# Designing a minibinder against an Actinoplanes immunity protein

The target is the immunity protein 63 domain-containing protein from Actinoplanes, possibly a single domain of it.

Target sequence: MFKRDAGPSALEREIRRLGALIGAEESDLVSFEHRDGGRPCVAVDEDGVYRWWVTERGRELEHRETRDRDEILYWSLAYTTWTMGGAWALRHPVAGEEQRVARWRKQFELLGVLNPDWPSRCRAELITKLSPAHLPEGGIPPADDRRD

Starting binder: MTEEEELEELARRLLQIFRLFEENGGFDKLFDYERRAEKLMERGDLEKLEELYEEAREDVLENSERRRQ

Co-folded model of the target and the binder:
Amino acid sequence: MFKRDAGPSALEREIRRLGALIGAEESDLVSFEHRDGGRPCVAVDEDGVYRWWVTERGRELEHRETRDRDEILYWSLAYTTWTMGGAWALRHPVAGEEQRVARWRKQFELLGVLNPDWPSRCRAELITKLSPAHLPEGGIPPADDRRD
Amino acid sequence: MTEEEELEELARRLLQIFRLFEENGGFDKLFDYERRAEKLMERGDLEKLEELYEEAREDVLENSERRRQ
């Protein structure tokens, strides 16, 4: 009788695989173990419920649950691409362009490599959070992922 | 760890905090923080960048308490 050894879950393997497709480093990924800090943590329990949480100094800042594998993957890679896009924008400032615009543009680009529907979804979610007073000049970058 | 690597790690931690502001609609603060971070990164000012990180982290903890129900 085989005893199951501890090893990376199917969720962890898939998130790492997707991250590799866009050049993510380990530090760009969510954490697969509980850890305090701004880095999101993800897990799946025995009942098949995917969990997402962020703590800082022991306080829960975010918590999400879903039974939909595509949802937890989207949340995880939207985080990874947000972080990679932000780092890219900080290193490549463009005169006359707000950093957040460059960050969003890069994030949508990276998401589109992973899933053609993710950039449009991410953009739509951003729109629901912005008030008109916070729109950048020129608007939010397009999430045109329908090139084929 | 090199000074460049320290800047990159600190920038990553800043971005983790900045994401929470965007997620919760804190765009006025986020815009200010991002602009300040950009200038500090251009100068490579690790000490001031660390100070900015601590400021943003305290800010997000305060806002989190007020938004929870």
């Amino acid at each position: 009788m085989f005893k199951r050894d501890a090893g990376p879950s199917a969720l962890e393997r898939e998130i790492r695989r997707l991250g590799a497709l866009i050049g993510a480093e380990e530090s760009d990924l969510v954490s697969f173990e509980h850890r305090d800090g701004g880095r999101p943590c993800v897990a799946v329990d025995e009942d098949g419920v995917y969990r997402w949480w962020v703590t800082e100094r022991g306080r829960e800042l975010e918590h999400r649950e879903t039974r939909d594998r595509d949802e937890i993957l989207y949340w995880s890679l939207a985080y990874t691409t947000w972080t990679m896009g932000g780092a890219w924008a900080l290193r490549h400032p463009v005169a006359g362009e707000e950093q957040r615009v460059a960050r969003w543009r890069k994030q949508f680009e990276l998401l589109g490599v992973l899933n053609p529907d993710w950039p449009s979804r991410c953009r739509a979610e951003l729109i629901t959070k912005l008030s008109p007073a916070h729109l950048p000049e020129g608007g939010i970058p397009p999430a045109d992922d329908r090139r084929d | 760890m090199t000074e460049e690597e320290e800047l990159e790690e600190l920038a990553r931690r800043l971005l983790q905090i900045f994401r929470l502001f965007e997620e919760n609609g804190g765009f006025d603060k986020l815009f200010d923080y991002e602009r300040r971070a950009e200038k500090l990164m251009e100068r490579g000012d690790l000490e001031k960048l660390e100070e900015l990180y601590e400021e943003a982290r305290e800010d997000v903890l305060e806002n989190s308490e007020r938004r929870r129900q």

All structures and binding effects here are computed estimates that only experiments could confirm.

## 1. L30I

Each variant is compared with the baseline, the best design so far, which begins as the starting binder. In the binder's second helix, L30 just grazes the target's R103. Would you expect L30I to loosen the binder's hold?

Prediction: Yes, it loosens greatly, so leucine stays.

I30 finds no steady partner. Binder F27 gains contact with target W104, but binder D28 loses its hydrogen bond to target H134, and binder M41 leaves target L90. Isoleucine branches close to the backbone, which may disturb how this helix sits.

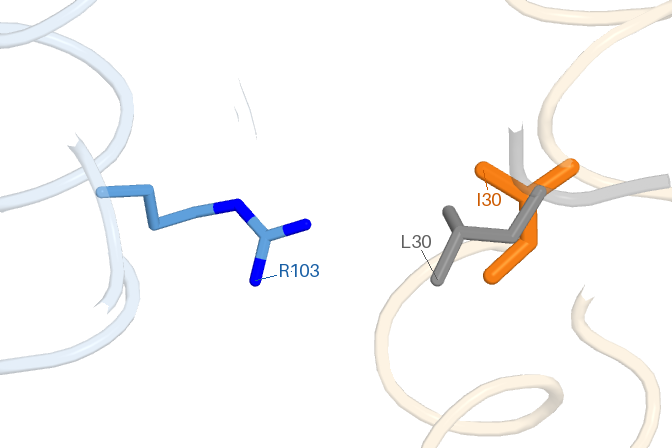
L30I near target R103, with the old side chain in gray, the new one in orange and the target in blue. The close-ups each come from a single predicted structure, whose polar contacts are dashed; the text follows the consensus of the predictions, so the two can differ.

## 2. L61F

The binder's L61, in its third helix, rests against the target's E56, R57 and R59. Does L61F improve recognition of the target?

Prediction: No, recognition worsens, and the baseline stands.

F61 touches target R57 and R59 and forms a backbone hydrogen bond to R59, but loses E56. In this setting, the larger ring may fit the patch less well.

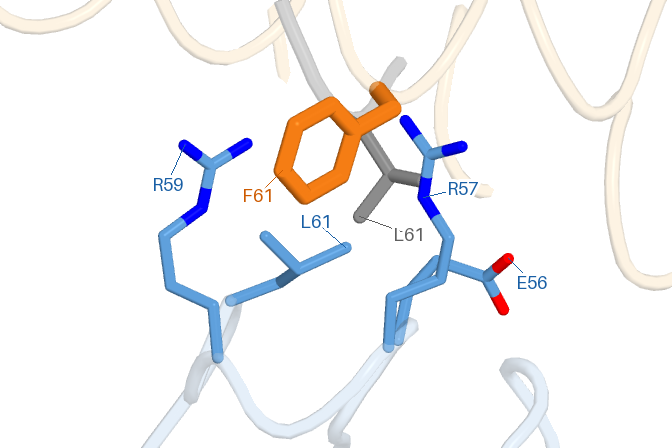
Binder L61F with target E56, R57, R59 and L61.

## 3. R57E

The binder's R57, also in the third helix, forms a salt bridge with target E56 while lying near the like-charged target R57. Does R57E strengthen binding?

Prediction: No, binding stays about the same, and arginine is kept.

The roles swap: E57 pairs with target R57 and sits near the like charge of target E56. Binder Y53 also gains a hydrogen bond to E56. Either charge meets both attraction and repulsion here, which probably explains the tie.

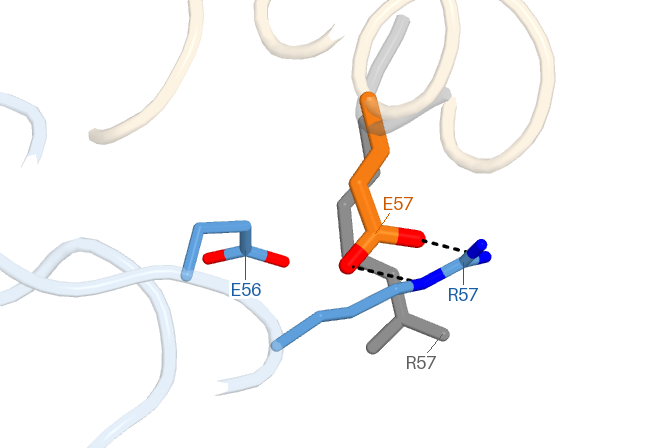
Binder R57E beside target E56 and R57.

## 4. L61Q

This mutation puts a polar amide in place of the binder leucine that lies across target E56, R57 and R59. Is binding enhanced by L61Q?

Prediction: No, it is sharply diminished, and L61 remains.

Q61 keeps E56 and R57 but loses R59. Farther away, the binder's L20, F27 and M41 lose contact with the target's E62, L126 and L90, respectively. Charged side chains have nonpolar stems, and leucine probably covers these better than glutamine does.

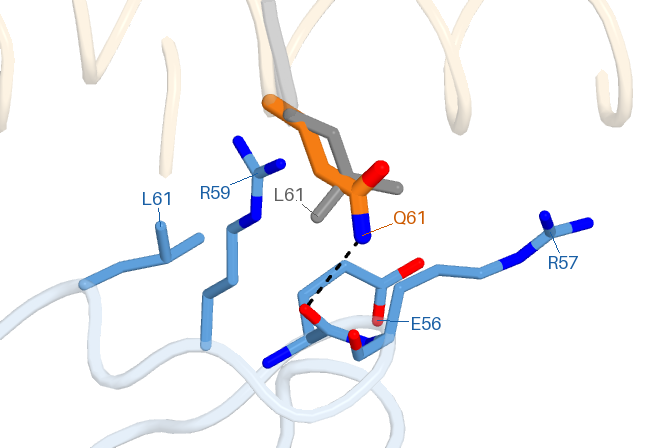
Binder L61Q with target E56, R57, R59 and L61.

## 5. E65L

Near the end of the third helix, binder E65 makes a salt bridge with target R59. Does E65L compromise recognition?

Prediction: No, recognition is essentially unaffected, and the baseline is unchanged.

L65 leans against R59 instead of pairing with its charge. The salt bridge may be worth little, as is common where water competes for the charges.

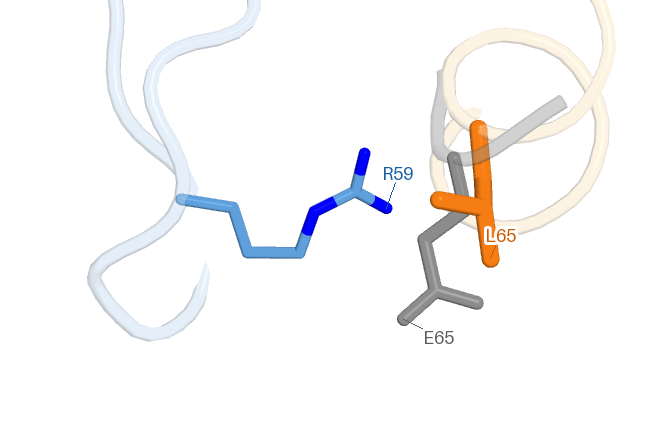
Binder E65L next to target R59.

## 6. V60W

The binder's V60, in the third helix, only brushes the target's L61. How should V60W rank against the baseline in binding?

Prediction: Far below it, so valine stays.

W60 presses against target L61 and hydrogen-bonds to its backbone. Yet the first helix suffers: binder R12 fits less closely against target S27, binder Q16 leaves target R39, and binder E23 loses its salt bridge to target K129. The bulky ring may win its local contacts by nudging the rest of the binder out of place.

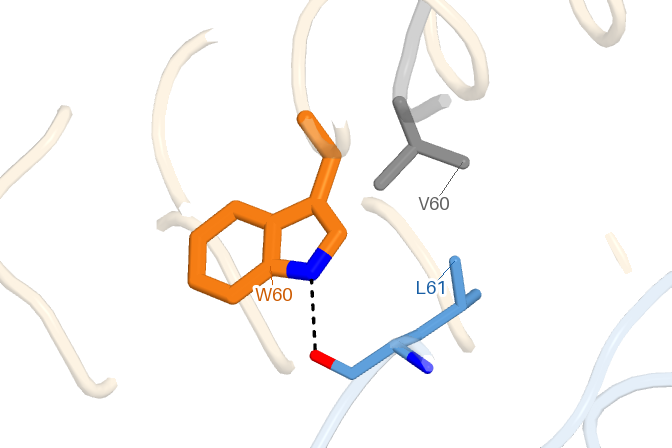
Binder V60W beside target L61.

## 7. I17F

In the binder's first helix, I17 has no lasting contact with the target. Would you expect I17F to loosen the hold?

Prediction: No, it tightens it, and this variant becomes the baseline.

F17 reaches the target's G38 and E56. Binder L20 also gains contact with target L61, and binder E34 with target Q99. Glycine has no side chain, so its backbone is open to a flat ring. Phenylalanine likely fills space that isoleucine could not reach.

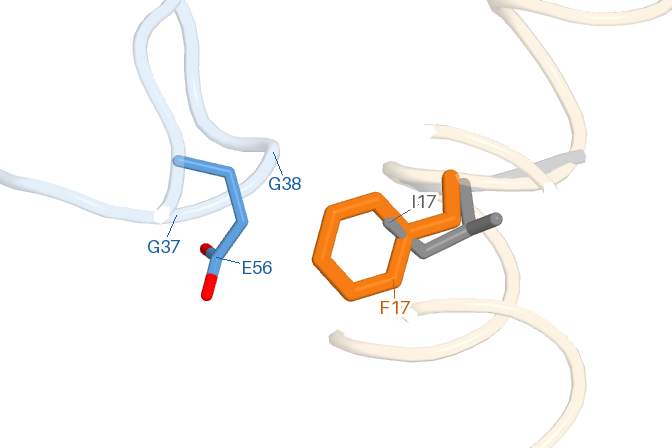
Binder I17F with target G37, G38 and E56.

## 8. E38R

The binder's E38, in the second helix, lies against target Q99. Does E38R improve recognition?

Prediction: Yes, recognition improves, and the baseline now carries I17F+E38R.

R38 keeps Q99 and extends to target L90 and P93. Elsewhere, binder F17 adds target G37, binder L30 meets target W82, and binder E34 trades its packing against Q99 for a backbone hydrogen bond. No salt bridge appears for R38, so the benefit plausibly comes from its long side chain covering nonpolar surface.

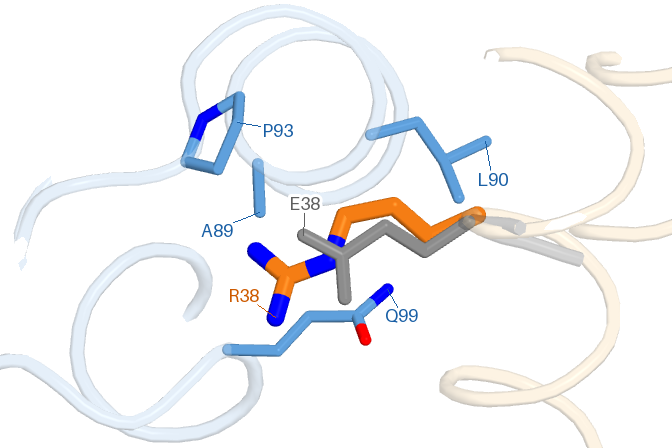
Binder E38R with target A89, L90, P93 and Q99.

## 9. Q16R

In the first helix, binder Q16 nestles against target G38, R39 and Y79, and hydrogen-bonds to Y79. Does Q16R strengthen binding?

Prediction: No, binding stays about the same, so glutamine is retained.

R16 preserves those contacts and adds a hydrogen bond to the backbone of target S27. However, it brings positive charge near R39, and binder R12 no longer sits snugly against S27. The gains and costs may cancel.

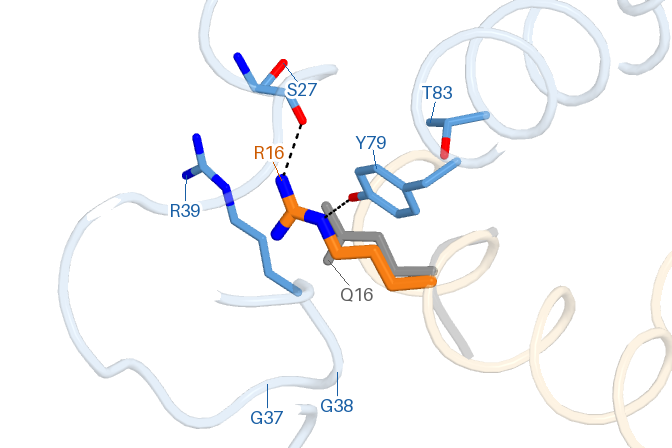
Binder Q16R among target S27, G37, G38, R39, Y79 and T83.

## 10. E65D

This mutation keeps the charge of binder E65, which pairs with target R59, but shortens the side chain. Is binding enhanced by E65D?

Prediction: No, it is essentially unaltered, and E65 stays.

D65 makes no persistent target contact. Together with E65L, this suggests that the salt bridge is dispensable.

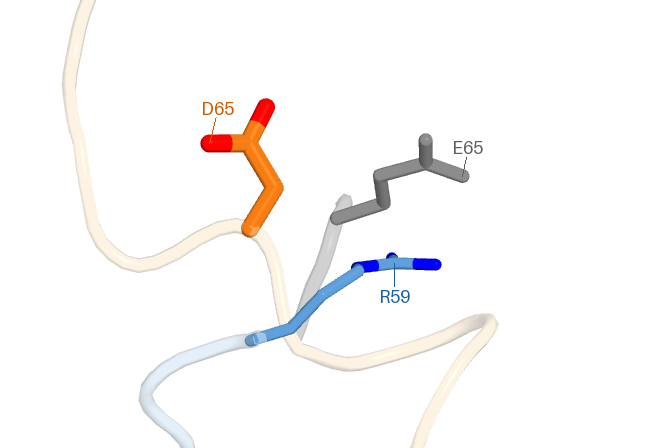
Binder E65D near target R59.

## 11. L61F

Binder L61 still spans target E56, R57 and R59, but the baseline now includes I17F+E38R. Does L61F compromise recognition in this background?

Prediction: No, recognition is about the same, and leucine is kept.

This time F61 retains E56 along with R57 and R59, and again makes the backbone hydrogen bond to R59. Binder F17, meanwhile, loses E56. Covering the whole patch may be why the ring is now tolerated, a reminder that a mutation's effect can depend on its background.

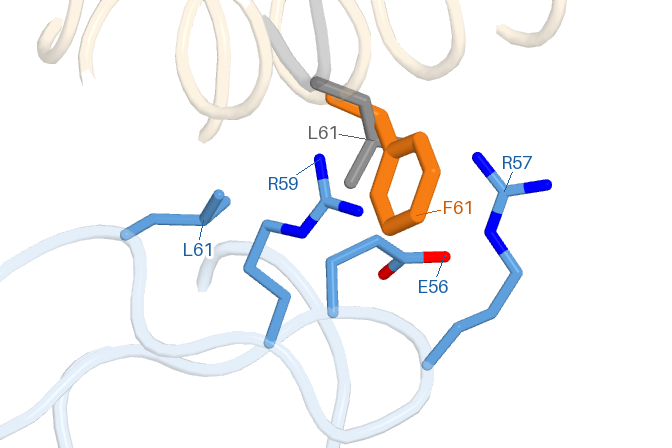
Binder L61F with target E56, R57, R59 and L61.

## 12. E23V

The binder's E23, in the first helix, forms salt bridges with target R64 and K129 but lies near the negative target E62. Where should E23V rank in binding?

Prediction: Level with the baseline, which stays in place.

V23 barely reaches these residues, while binder E22 gains a backbone hydrogen bond to K129. Removing the charge removes repulsion along with attraction, probably leaving little net change.

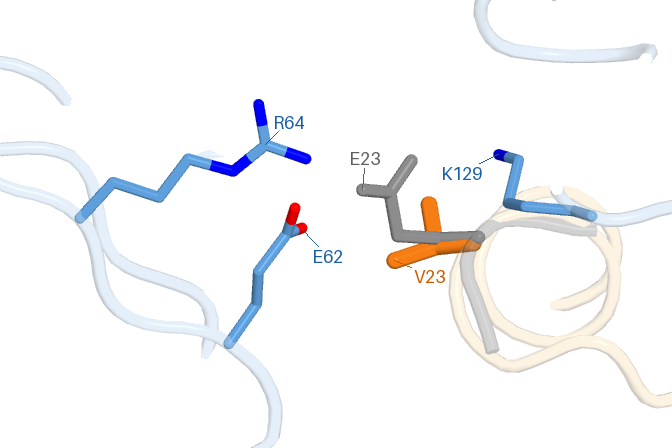
Binder E23V with target E62, R64 and K129.

## 13. R12Q

Earlier in that helix, binder R12 forms salt bridges with target E25 and D28, and both touches and hydrogen-bonds to target S27. Would you expect R12Q to loosen the hold?

Prediction: No, the hold is about the same, and R12 remains.

Q12 gives up the salt bridges but stays against S27, hydrogen-bonding to that residue, including its backbone, and to D28. A neutral hydrogen-bonding group appears to be enough here.

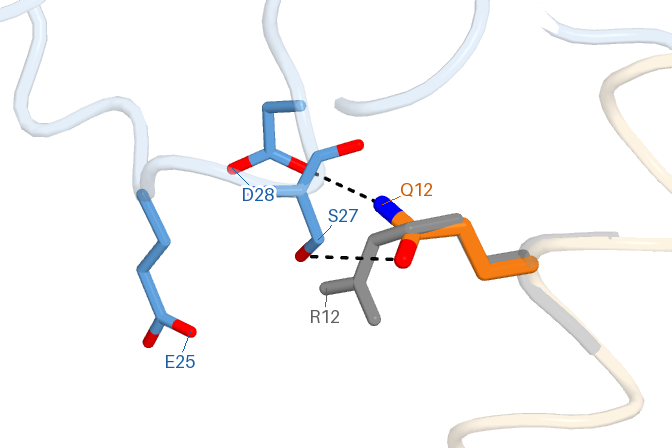
Binder R12Q with target E25, S27 and D28.

## 14. R68K

At the binder's C-terminal end, R68 sits near the like-charged target R59. Does R68K improve recognition?

Prediction: No, recognition is unaffected, and the baseline holds.

K68 leaves a positive charge in much the same place, so a tie is unsurprising. Binder D28 settles against target H134, with no evident benefit.

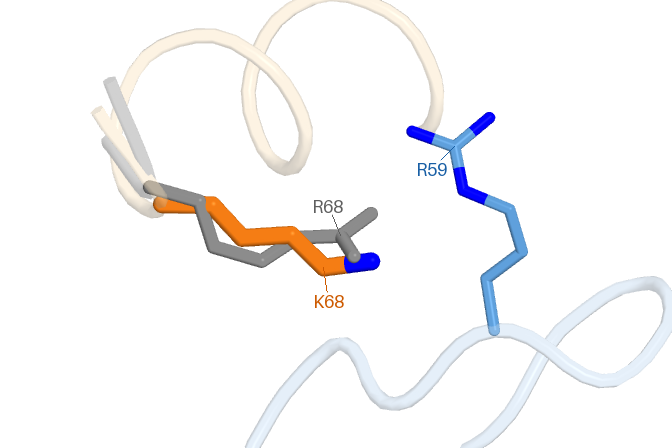
Binder R68K near target R59.

## 15. E34K

In the second helix, binder E34 makes a salt bridge with target R103 and a backbone hydrogen bond with target Q99. Does E34K strengthen binding?

Prediction: No, binding gets much weaker, so glutamate stays.

K34 puts positive charge near R103, and the binder shifts on the target. New contacts form, including a salt bridge from binder R13 to target E56, but binder E8 loses target R91 and binder R12 loses its hydrogen bond to target S27. Turning attraction into repulsion is the likely trigger.

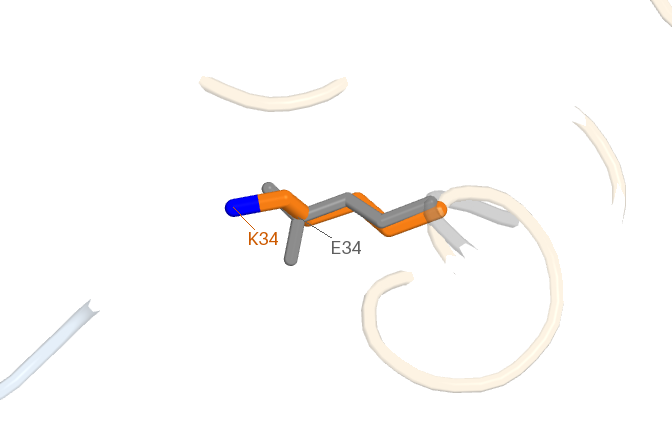
Binder E34K, with the old binder overlaid on the new pose and no target residue close enough to draw.

## 16. S64E

The binder's S64, in the third helix, lightly touches target E60 and L61. Is binding enhanced by S64E?

Prediction: No, it is essentially unaltered, and serine is kept.

E64 rests against target L61 and forms a salt bridge with target R59, while binder E65 loses its own bridge to R59. The new glutamate seems mostly to take over its neighbor's job.

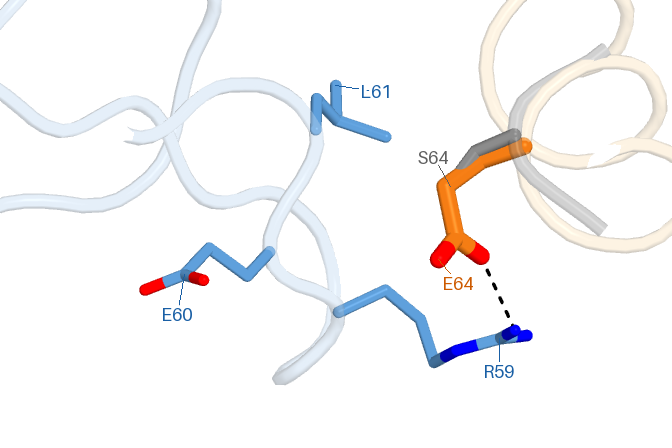
Binder S64E with target R59, E60 and L61.

## 17. R68G

This mutation removes the side chain of binder R68, and with it a positive charge near target R59. Does R68G compromise recognition?

Prediction: No, recognition is unaffected, and the baseline is retained.

G68 has no stable contact with the target. Since arginine, lysine and glycine fare alike, this position probably contributes little.

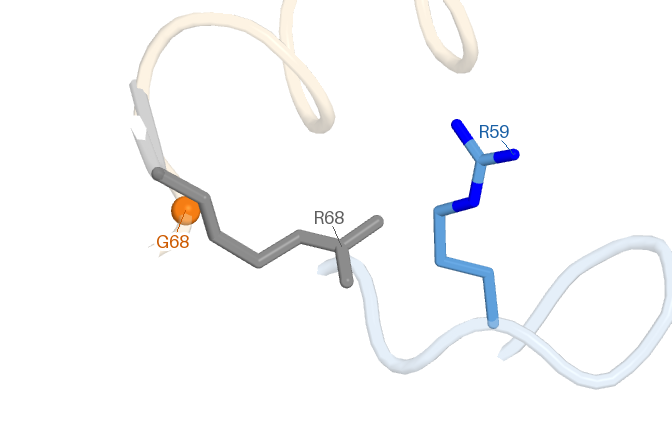
Binder R68G near target R59.

## 18. F17Y

Binder F17 lies against target G37, G38 and E56, and tyrosine adds a hydroxyl to its ring. How should F17Y rank in binding?

Prediction: Level with the baseline, so phenylalanine stays.

Y17 keeps G38, loses G37 and hydrogen-bonds to E56. That bond may only replace ones both groups would make with water. The aromatic ring appears to be what matters.

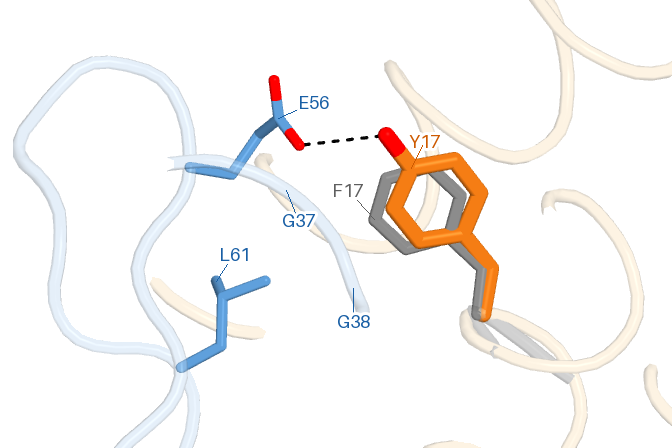
Binder F17Y with target G37, G38, E56 and L61.

## What this target wants from a binder

The best design is I17F+E38R, which is predicted to bind better than the starting binder and has a confidently modelled interface.

Final binder: MTEEEELEELARRLLQFFRLFEENGGFDKLFDYERRARKLMERGDLEKLEELYEEAREDVLENSERRRQ

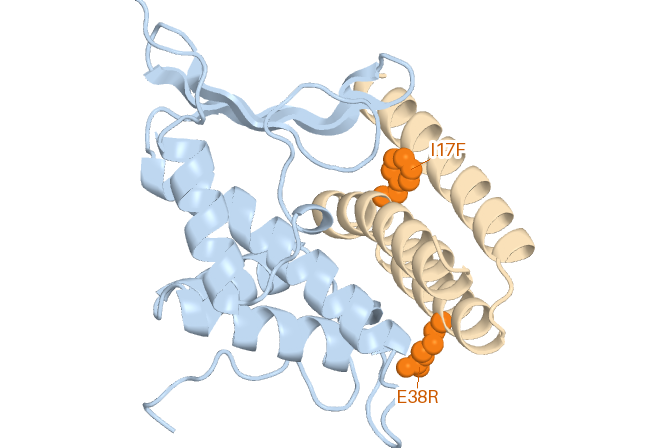
The final complex, with the target in pale blue, the binder in pale orange and the side chains changed from the start as orange spheres.

The predictions favor covering more target surface without disturbing the existing fit. That means an aromatic ring at binder position 17, against the target's G38, and a long side chain such as arginine at binder position 38, across the target's L90, P93 and Q99.

They also favor keeping the binder's E34 opposite target R103, leucine at binder position 30 by target W82, and a compact valine at binder position 60. Binder position 61 appears to need a nonpolar side chain spanning target E56, R57 and R59, with leucine more dependable than phenylalanine.

Much of the remaining modelled interface centers on target W82, which meets the binder's L15, F18, R19 and E22. Nearby, the binder's F27 and F31 rest against the target's H134 and its surroundings. These binder positions are not varied here, so their individual importance is untested.

Binder positions 12, 16, 23, 57, 64, 65 and 68 tolerate the substitutions tried, and rearranging their salt bridges and hydrogen bonds brings no predicted gain. The changes the predictions most disfavor in the binder are isoleucine at 30, a positive charge at 34, tryptophan's bulk at 60 and polar glutamine at 61.